Designing an antibody Fv against a DinI family protein

The target is a DinI family protein from Enterobacterales, or possibly one domain of it. Its site spans a helical face, the strand beside it and nearby loops.

Target sequence: MPKPFVRVSVDRERQLPILQIFSLARTMNERLRAAIPDVETVISITGRDDISIQDRTPYEVTVIEAICREIWQWPER

Starting Fv: VH: QVQLQQSGAELARPGASVKLSCKASGYTSGVIGINWVKQRTGQGLEWIGEIIPQLDEIYYNEKFKGKATLTADKSSSTAYMQLSSLTSEDSAVYFCTRVVYSDDSLYRRMDYWGQGTLVTVSA VL: QAVVTQESALTTSPGETVTLTCRSSTGADTLDYNVNWVQEKPDHLFTGLIGGTSNRFPGVPARFSGSLIGDKAALTITGAQTEDEAIYFCALIFIMQSVFGGGTKLTVL

In silico complex, binder last:
Amino acid sequence: MPKPFVRVSVDRERQLPILQIFSLARTMNERLRAAIPDVETVISITGRDDISIQDRTPYEVTVIEAICREIWQWPER
Amino acid sequence: QVQLQQSGAELARPGASVKLSCKASGYTSGVIGINWVKQRTGQGLEWIGEIIPQLDEIYYNEKFKGKATLTADKSSSTAYMQLSSLTSEDSAVYFCTRVVYSDDSLYRRMDYWGQGTLVTVSA
Amino acid sequence: QAVVTQESALTTSPGETVTLTCRSSTGADTLDYNVNWVQEKPDHLFTGLIGGTSNRFPGVPARFSGSLIGDKAALTITGAQTEDEAIYFCALIFIMQSVFGGGTKLTVL
């Protein structure tokens, strides 16, 4: 498969410590796998907060987005 | 100054296991992940997994779960990879390389590599 | 499962400028800050060149530079030398996983 199912970008301007990034990433993957066992993720540090979800049902998209927003505590817009 | 010294070549039969080592020397600040990489002759690189002893974290490429097991001994600055249930497809050169994670730049630096360990699996 | 794509082979001549590229199925926006370039010379001699997409490691010759060009990461060798004949890998280093490209064999004739 050429793309991961879930791509999460974390904005470097949030200045999260690297240890916290690893902890949040691990917790995110645990919760996603508990809800959607086959989910695969790519987590990168970039210039913005973002989530891109490929090839999932609308229900799964809703669940994945909710978990990711809770874990990363993304600000509204 | 930073060096990654890997253990010597392994010759094994199908179904056996081998345990490779990668000893890091030299001082570096930051969080260090020791990564393992497979290279079959004339082919590209496959990432096997990463162990970050400072965090007690281990990550695997799904293709290698059940095949590779990563451990580390913090006191000797040595990382290990065990390959189990060997087949001829496991014959390759295996490298360790480090990734440095730093708060101030958020760069991930894959800067130093071990010399490689040849594993040959033959009947 | 990310796929990282590089040219399989390129040929250049001493003194010329050559550019190697790296594209990822994770999308062009994942190439910023996450790309490392690695050189493999004969007898499995691997040397890191660039991290964070554009940051040259200490001791790496200034003729090597990293950048983004369009939707690709690029390694540019300005004034190639015969000792630059090698295989060049791009690696995307994410949190909790890394992915290598297939490598570009650079021939300098």

HC and LC mark heavy- and light-chain residues, numbered sequentially along each chain, and residues without a prefix belong to the target. At the start, CDR-H2 and CDR-H3 gather around F22, CDR-L3 lies along the strand from T41 to I45, and CDR-L1 reaches R7 and R48.

All structures and binding outcomes here are computed, not measured. Each candidate is made from and compared with the reference, the best design so far.

1. Does HC E57M with LC F94S do anything to binding? Yes, it is predicted to strengthen it, and this becomes the reference. In CDR-H2, methionine trades a salt bridge with R26 for nonpolar packing against R26 and F22. In CDR-L3, serine only grazes the V42–S44 stretch that phenylalanine covered. The pose shifts and LC D32 gains a salt bridge with R12, so the benefit may come from either mutation or from the repositioning.

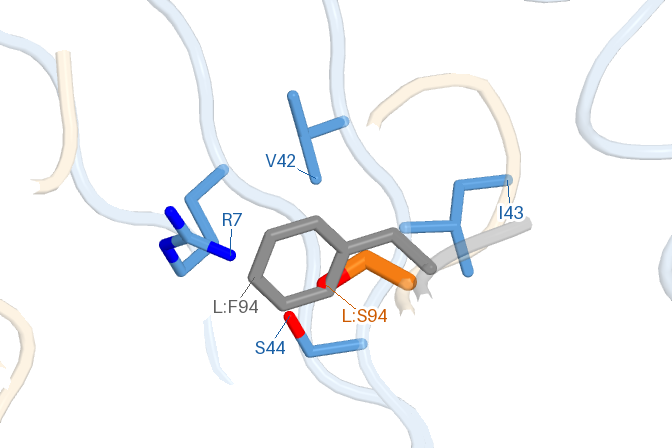
LC F94S beside target R7, V42, I43 and S44, with the old side chain gray, the new one orange and target residues blue. Throughout, dashed lines are the polar contacts of just the one model drawn; the text goes by what most predictions agree on, which may be fewer bonds.

2. Is HC R108L with LC Q97R likely to hurt the interaction? No, it is predicted to stay about the same, and the reference stands. HC 108 in CDR-H3 only brushes I45 with either side chain, while arginine at LC 97 rests on V42 as glutamine did. Contacts gained at S44 and T46 may offset the lost R12 salt bridge and I45 hydrogen bond.

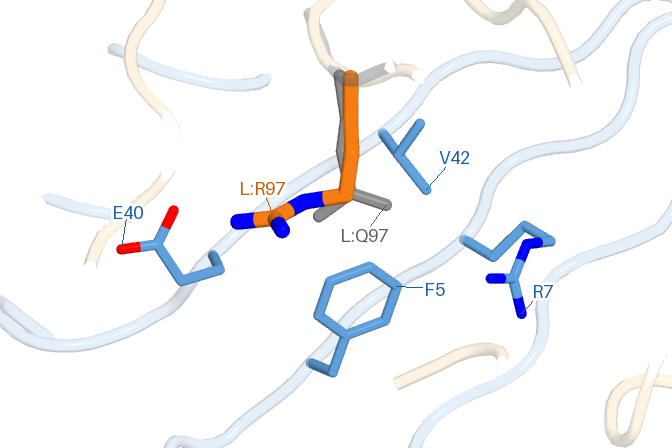
LC Q97R with target F5, R7, E40 and V42.

3. Is LC T26R a help, a hindrance or neither? A hindrance in the model, so it is dropped. Threonine in CDR-L1 makes only glancing contact with R7, whereas arginine reaches F5. The added packing does not explain the decline, though a positive charge near R7 may be unwelcome.

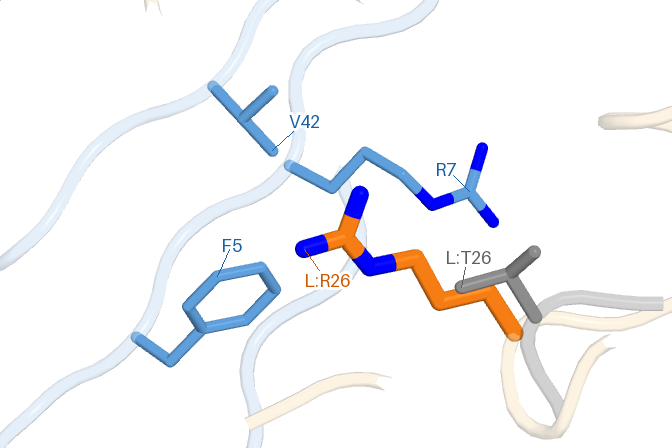
LC T26R with target F5, R7 and V42.

4. Does HC R109N with LC Q97G make the association less stable? Yes, the predicted loss is large, and neither is kept. HC 109 has no lasting target contact before or after. Glycine at LC 97 gives up most of the packing on V42 and may loosen CDR-L3, but an indirect effect of HC R109N on CDR-H3 is also possible.

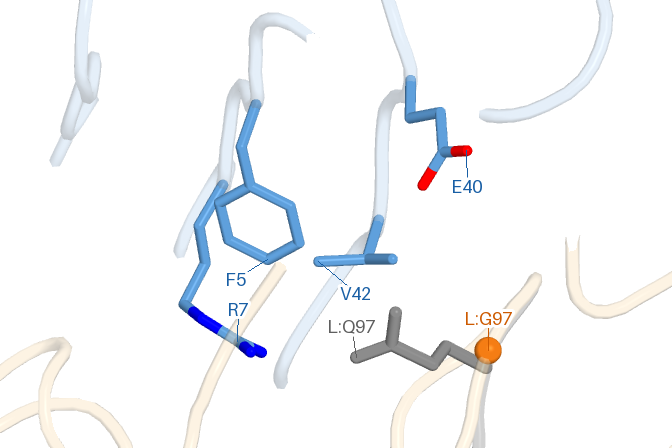
LC Q97G with target F5, R7, E40 and V42.

5. Does LC M96W change binding at all? Yes, it is predicted to weaken it, so methionine stays. Methionine lies between helix and strand, against A25, T41, V42 and I43. Tryptophan leaves V42 and adds M28 and N29. Despite that wider reach, a rigid ring may fit this junction less well than a flexible chain.

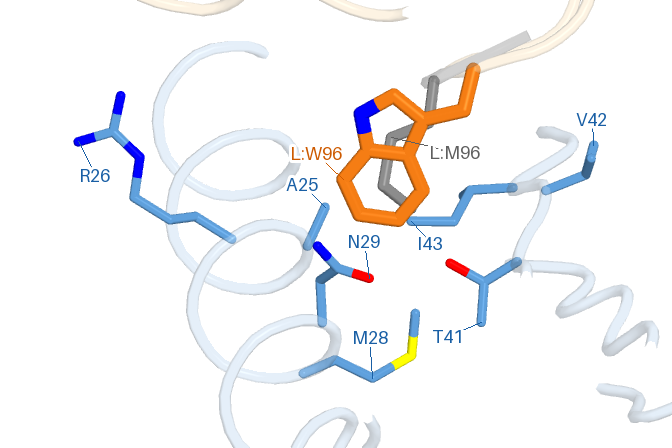
LC M96W with target A25, M28, N29, T41, V42 and I43.

6. Should we expect HC Y59L with LC I95F to hurt? Yes, the model ranks it lower, and the reference is unchanged. Leucine at HC 59 loses tyrosine's light touch on F22 and A25. Phenylalanine at LC 95 retains isoleucine's packing on I21, F22 and I43 and its backbone hydrogen bond with I43, and also reaches I45. Crowding is possible, since LC M96 loses V42, but the two mutations cannot be separated.

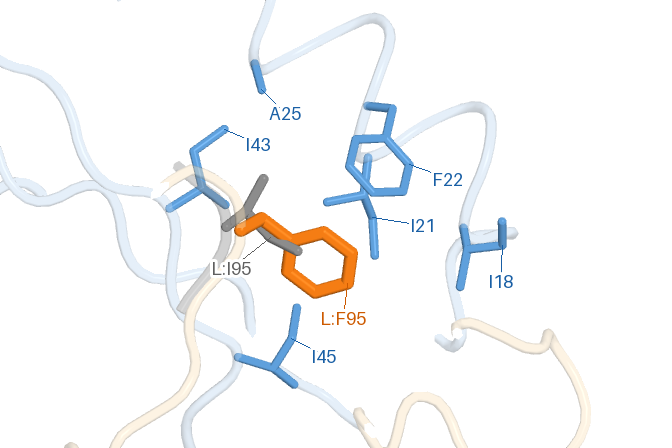
LC I95F with target I21, F22, I43 and I45.

7. What is the verdict on HC Y59W? It is a predicted help and joins the reference. Where tyrosine only skims F22 and A25, tryptophan packs against A25 and N29, and the HC D56 backbone gains a hydrogen bond to R26. Alanine's small side chain probably leaves room for a broad ring to lie against the helix.

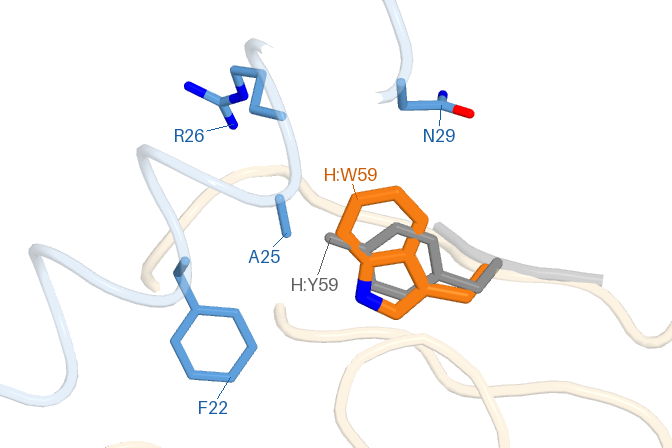
HC Y59W with target F22, A25, R26 and N29.

8. Does HC Y101G with HC D103E destabilize the complex? Yes, it is predicted to be far less stable, and both are discarded. Glycine removes the CDR-H3 ring that covers I18 and F22. Glutamate, longer than aspartate, loses the hydrogen bond to the I18 backbone and only brushes P17 to L19. Lost nonpolar cover and lost polar anchoring could both contribute.

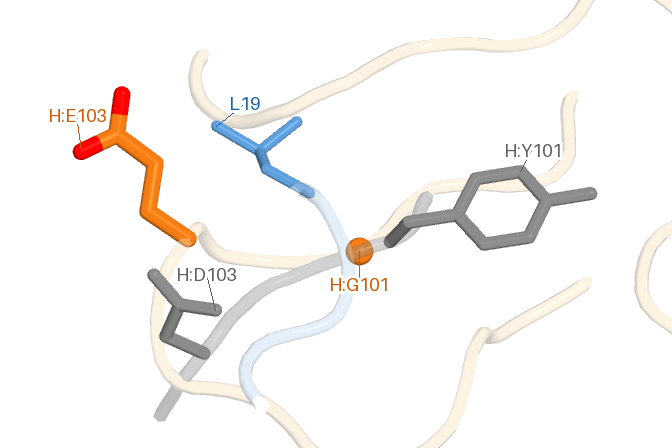
HC D103E and HC Y101G with target L19, the old binder laid onto the new pose.

9. Does HC D103Y with LC I95V affect binding? Yes, predicted binding weakens, so the reference holds. Tyrosine packs on L19 but gives up aspartate's contact with P17 and hydrogen bond to I18. Valine keeps the backbone bond with I43 but no longer packs against that residue, suggesting that it underfills the space isoleucine occupies. Either loss could be responsible.

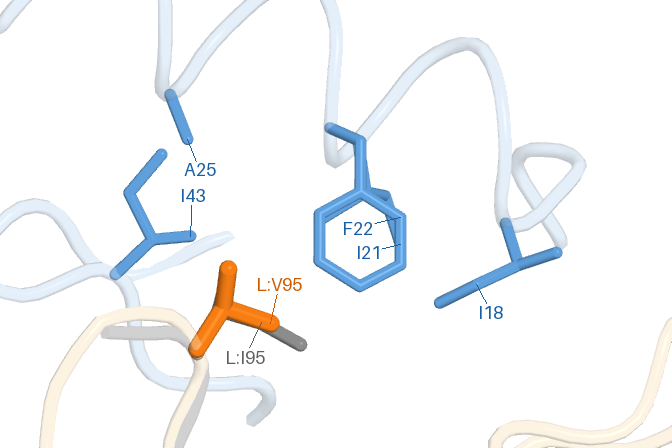
LC I95V with target I21, F22 and I43.

10. Is LC D32S with LC Q97Y likely to harm the interaction? Yes, harm is predicted, and neither is adopted. Serine in CDR-L1 loses both the packing and the salt bridge that aspartate makes with R12. Tyrosine still rests on V42, so the missing charge pair is the more visible suspect, though it is not tested alone.

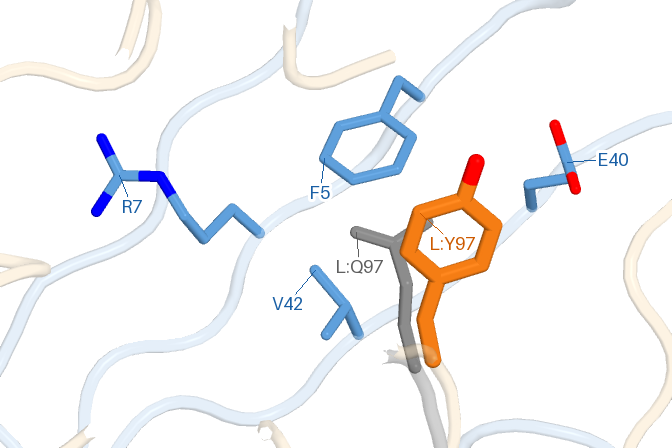
LC Q97Y with target F5, R7, E40 and V42.

11. Does HC L55M with LC N34F help, hinder or do neither? It hinders greatly in the prediction and is set aside. Methionine keeps leucine's contact with L19 but loses F22. Phenylalanine packs on S44 but cannot replace asparagine's hydrogen bond to the I45 backbone. HC W59 also comes away from A25 and N29, suggesting disruption beyond the mutated positions.

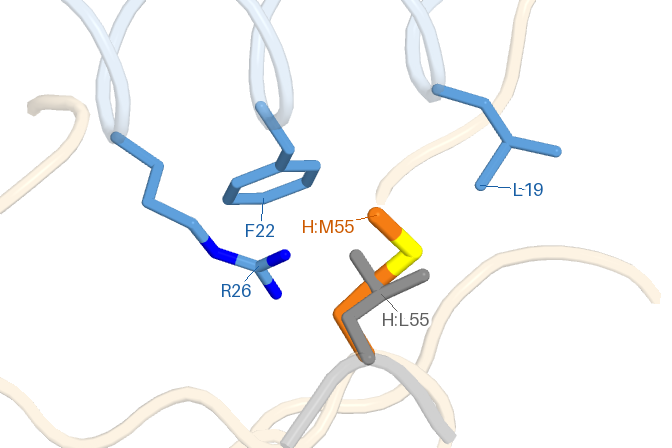
HC L55M with target L19, F22 and R26.

12. Does HC I52L with HC D104N make the association less stable? No, it is modelled as more stable and becomes the reference. Leucine packs on F22 as isoleucine did, and neutral asparagine brushes Q15 and L16 where aspartate had no steady contact. HC D103 now bonds to I18 backbone to backbone, while HC S105 packs on I18 and hydrogen-bonds to the L16 backbone. CDR-H3 may be better seated, though neither mutation can take sole credit.

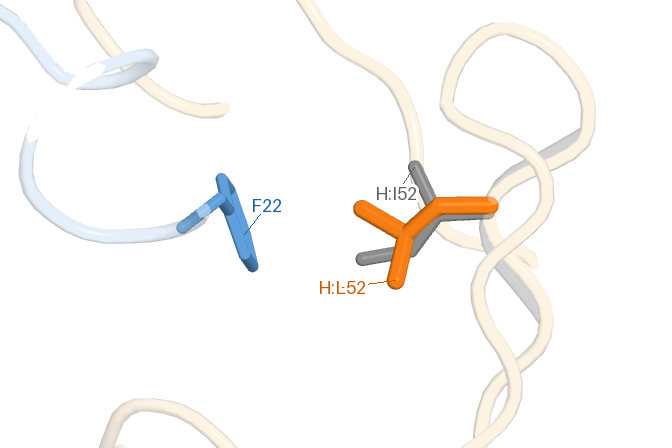
HC I52L with target F22.

13. Does HC L55V with HC D103G make any difference to binding? Yes, it is predicted to weaken it, and the reference stays. The shorter valine holds F22 but loses L19. Glycine preserves the backbone bond with I18, although it may make CDR-H3 more flexible. Contacts with Q15 and R12 are also lost elsewhere.

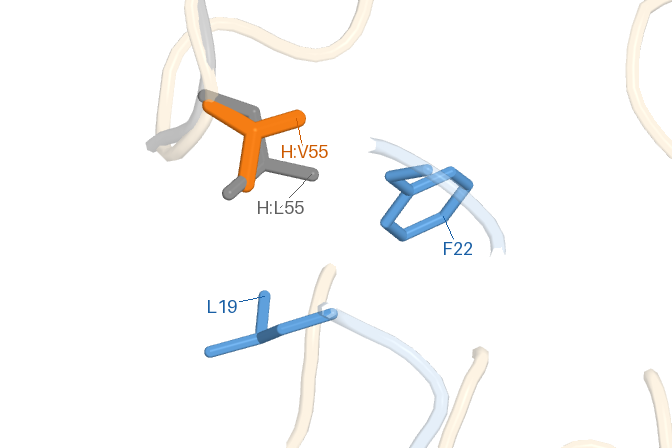
HC L55V with target L19 and F22.

14. Would HC Y101F with HC S105E be expected to hurt? Yes, it fares worse in the model and is not carried forward. Phenylalanine preserves tyrosine's packing on I18 and F22. Glutamate gives up serine's contacts with L16 and I18 for a backbone hydrogen bond to R12. A small polar residue may suit that spot better, although the missing tyrosine hydroxyl could also matter.

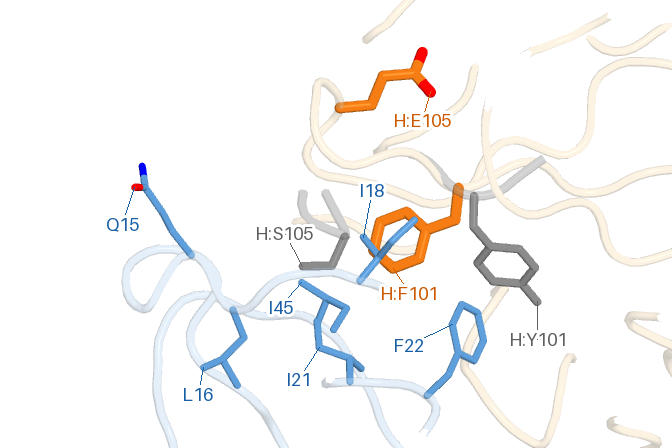
HC Y101F and HC S105E with target L16, I18, I21 and F22.

15. Is HC W59M with HC S102K a help or a hindrance? A predicted hindrance, so the reference remains. Methionine loses tryptophan's packing on A25 and N29, and the HC D56 bond to R26 disappears too. Lysine, like serine, scarcely meets I18, though neighboring CDR-H3 contacts rearrange. The result fits the idea that HC 59 needs a large ring to reach the helix.

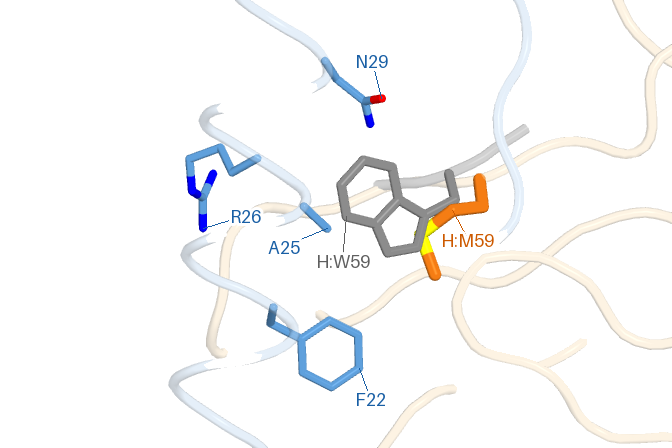
HC W59M with target F22, A25, R26 and N29.

16. Does HC D103F with LC I95P reduce the stability of the complex? Yes, the prediction is far worse, and both are rejected. The model cannot place this binder reliably, so its contacts are unknown. In the reference, these positions make backbone hydrogen bonds with I18 and I43. Proline lacks a backbone NH and restricts loop shape, which could disrupt the strand pairing, but the bulky phenylalanine may share the blame.

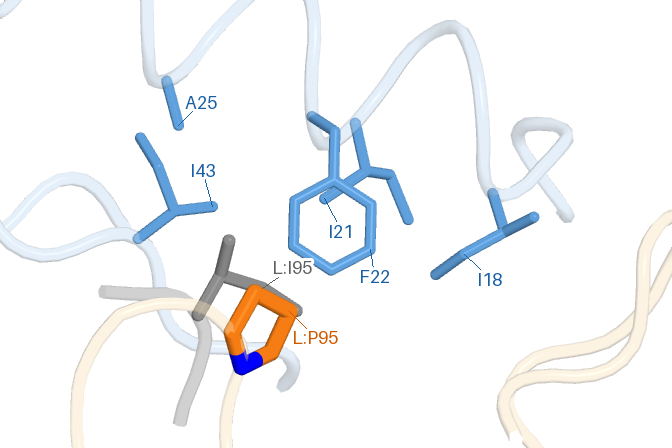
LC I95P with target I21, F22 and I43.

17. Does HC L52A do anything to binding? Yes, it is predicted to weaken it, and leucine is retained. Alanine loses the contact with F22, and some contacts with R12 and Q15 fall away too. As a lone mutation, it suggests that HC 52 needs enough nonpolar bulk to reach the F22 ring.

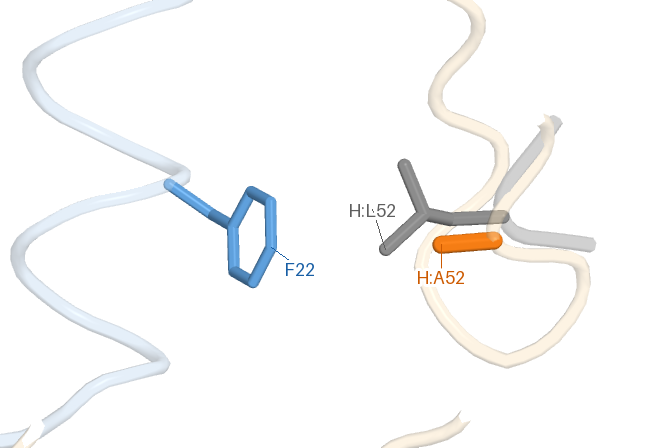
HC L52A with target F22.

The best design overall is candidate 12, carrying HC I52L, HC E57M, HC Y59W, HC D104N and LC F94S. It is predicted to bind far better than the starting Fv, and its interface is modelled with confidence.

Final Fv: VH: QVQLQQSGAELARPGASVKLSCKASGYTSGVIGINWVKQRTGQGLEWIGEILPQLDMIWYNEKFKGKATLTADKSSSTAYMQLSSLTSEDSAVYFCTRVVYSDNSLYRRMDYWGQGTLVTVSA VL: QAVVTQESALTTSPGETVTLTCRSSTGADTLDYNVNWVQEKPDHLFTGLIGGTSNRFPGVPARFSGSLIGDKAALTITGAQTEDEAIYFCALISIMQSVFGGGTKLTVL

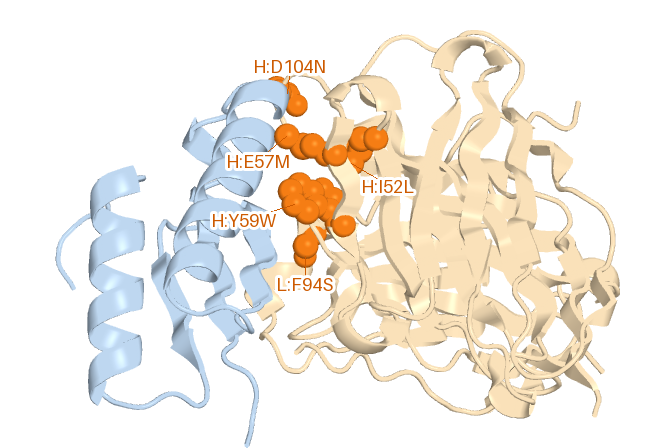
The whole final complex, with the target pale blue, the binder pale orange and side chains that differ from the start as orange spheres.

What does this target want from a binder? The predictions favor nonpolar cover around F22 and its neighbors: leucine at HC 52 and HC 55, methionine at HC 57, tyrosine at HC 101 and isoleucine at LC 95. Along the helix, they favor tryptophan at HC 59 against A25 and N29, with flexible methionine at LC 96. LC 97 appears to want a side chain that reaches V42.

Around this core, they favor polar contacts to the target backbone, from HC D103 to I18, HC S105 to L16, LC N34 to I45 and the LC I95 backbone to I43, with acidic LC D32 facing R12. Many of these preferences rest on paired mutations and remain tentative.

The clearest things to avoid, each disfavored in the model on its own, are alanine at HC 52, tryptophan at LC 96 and arginine at LC 26. Glycine at HC 101 or LC 97, proline at LC 95 and phenylalanine at LC 34 also call for caution, since each appears in a pair with a large predicted loss.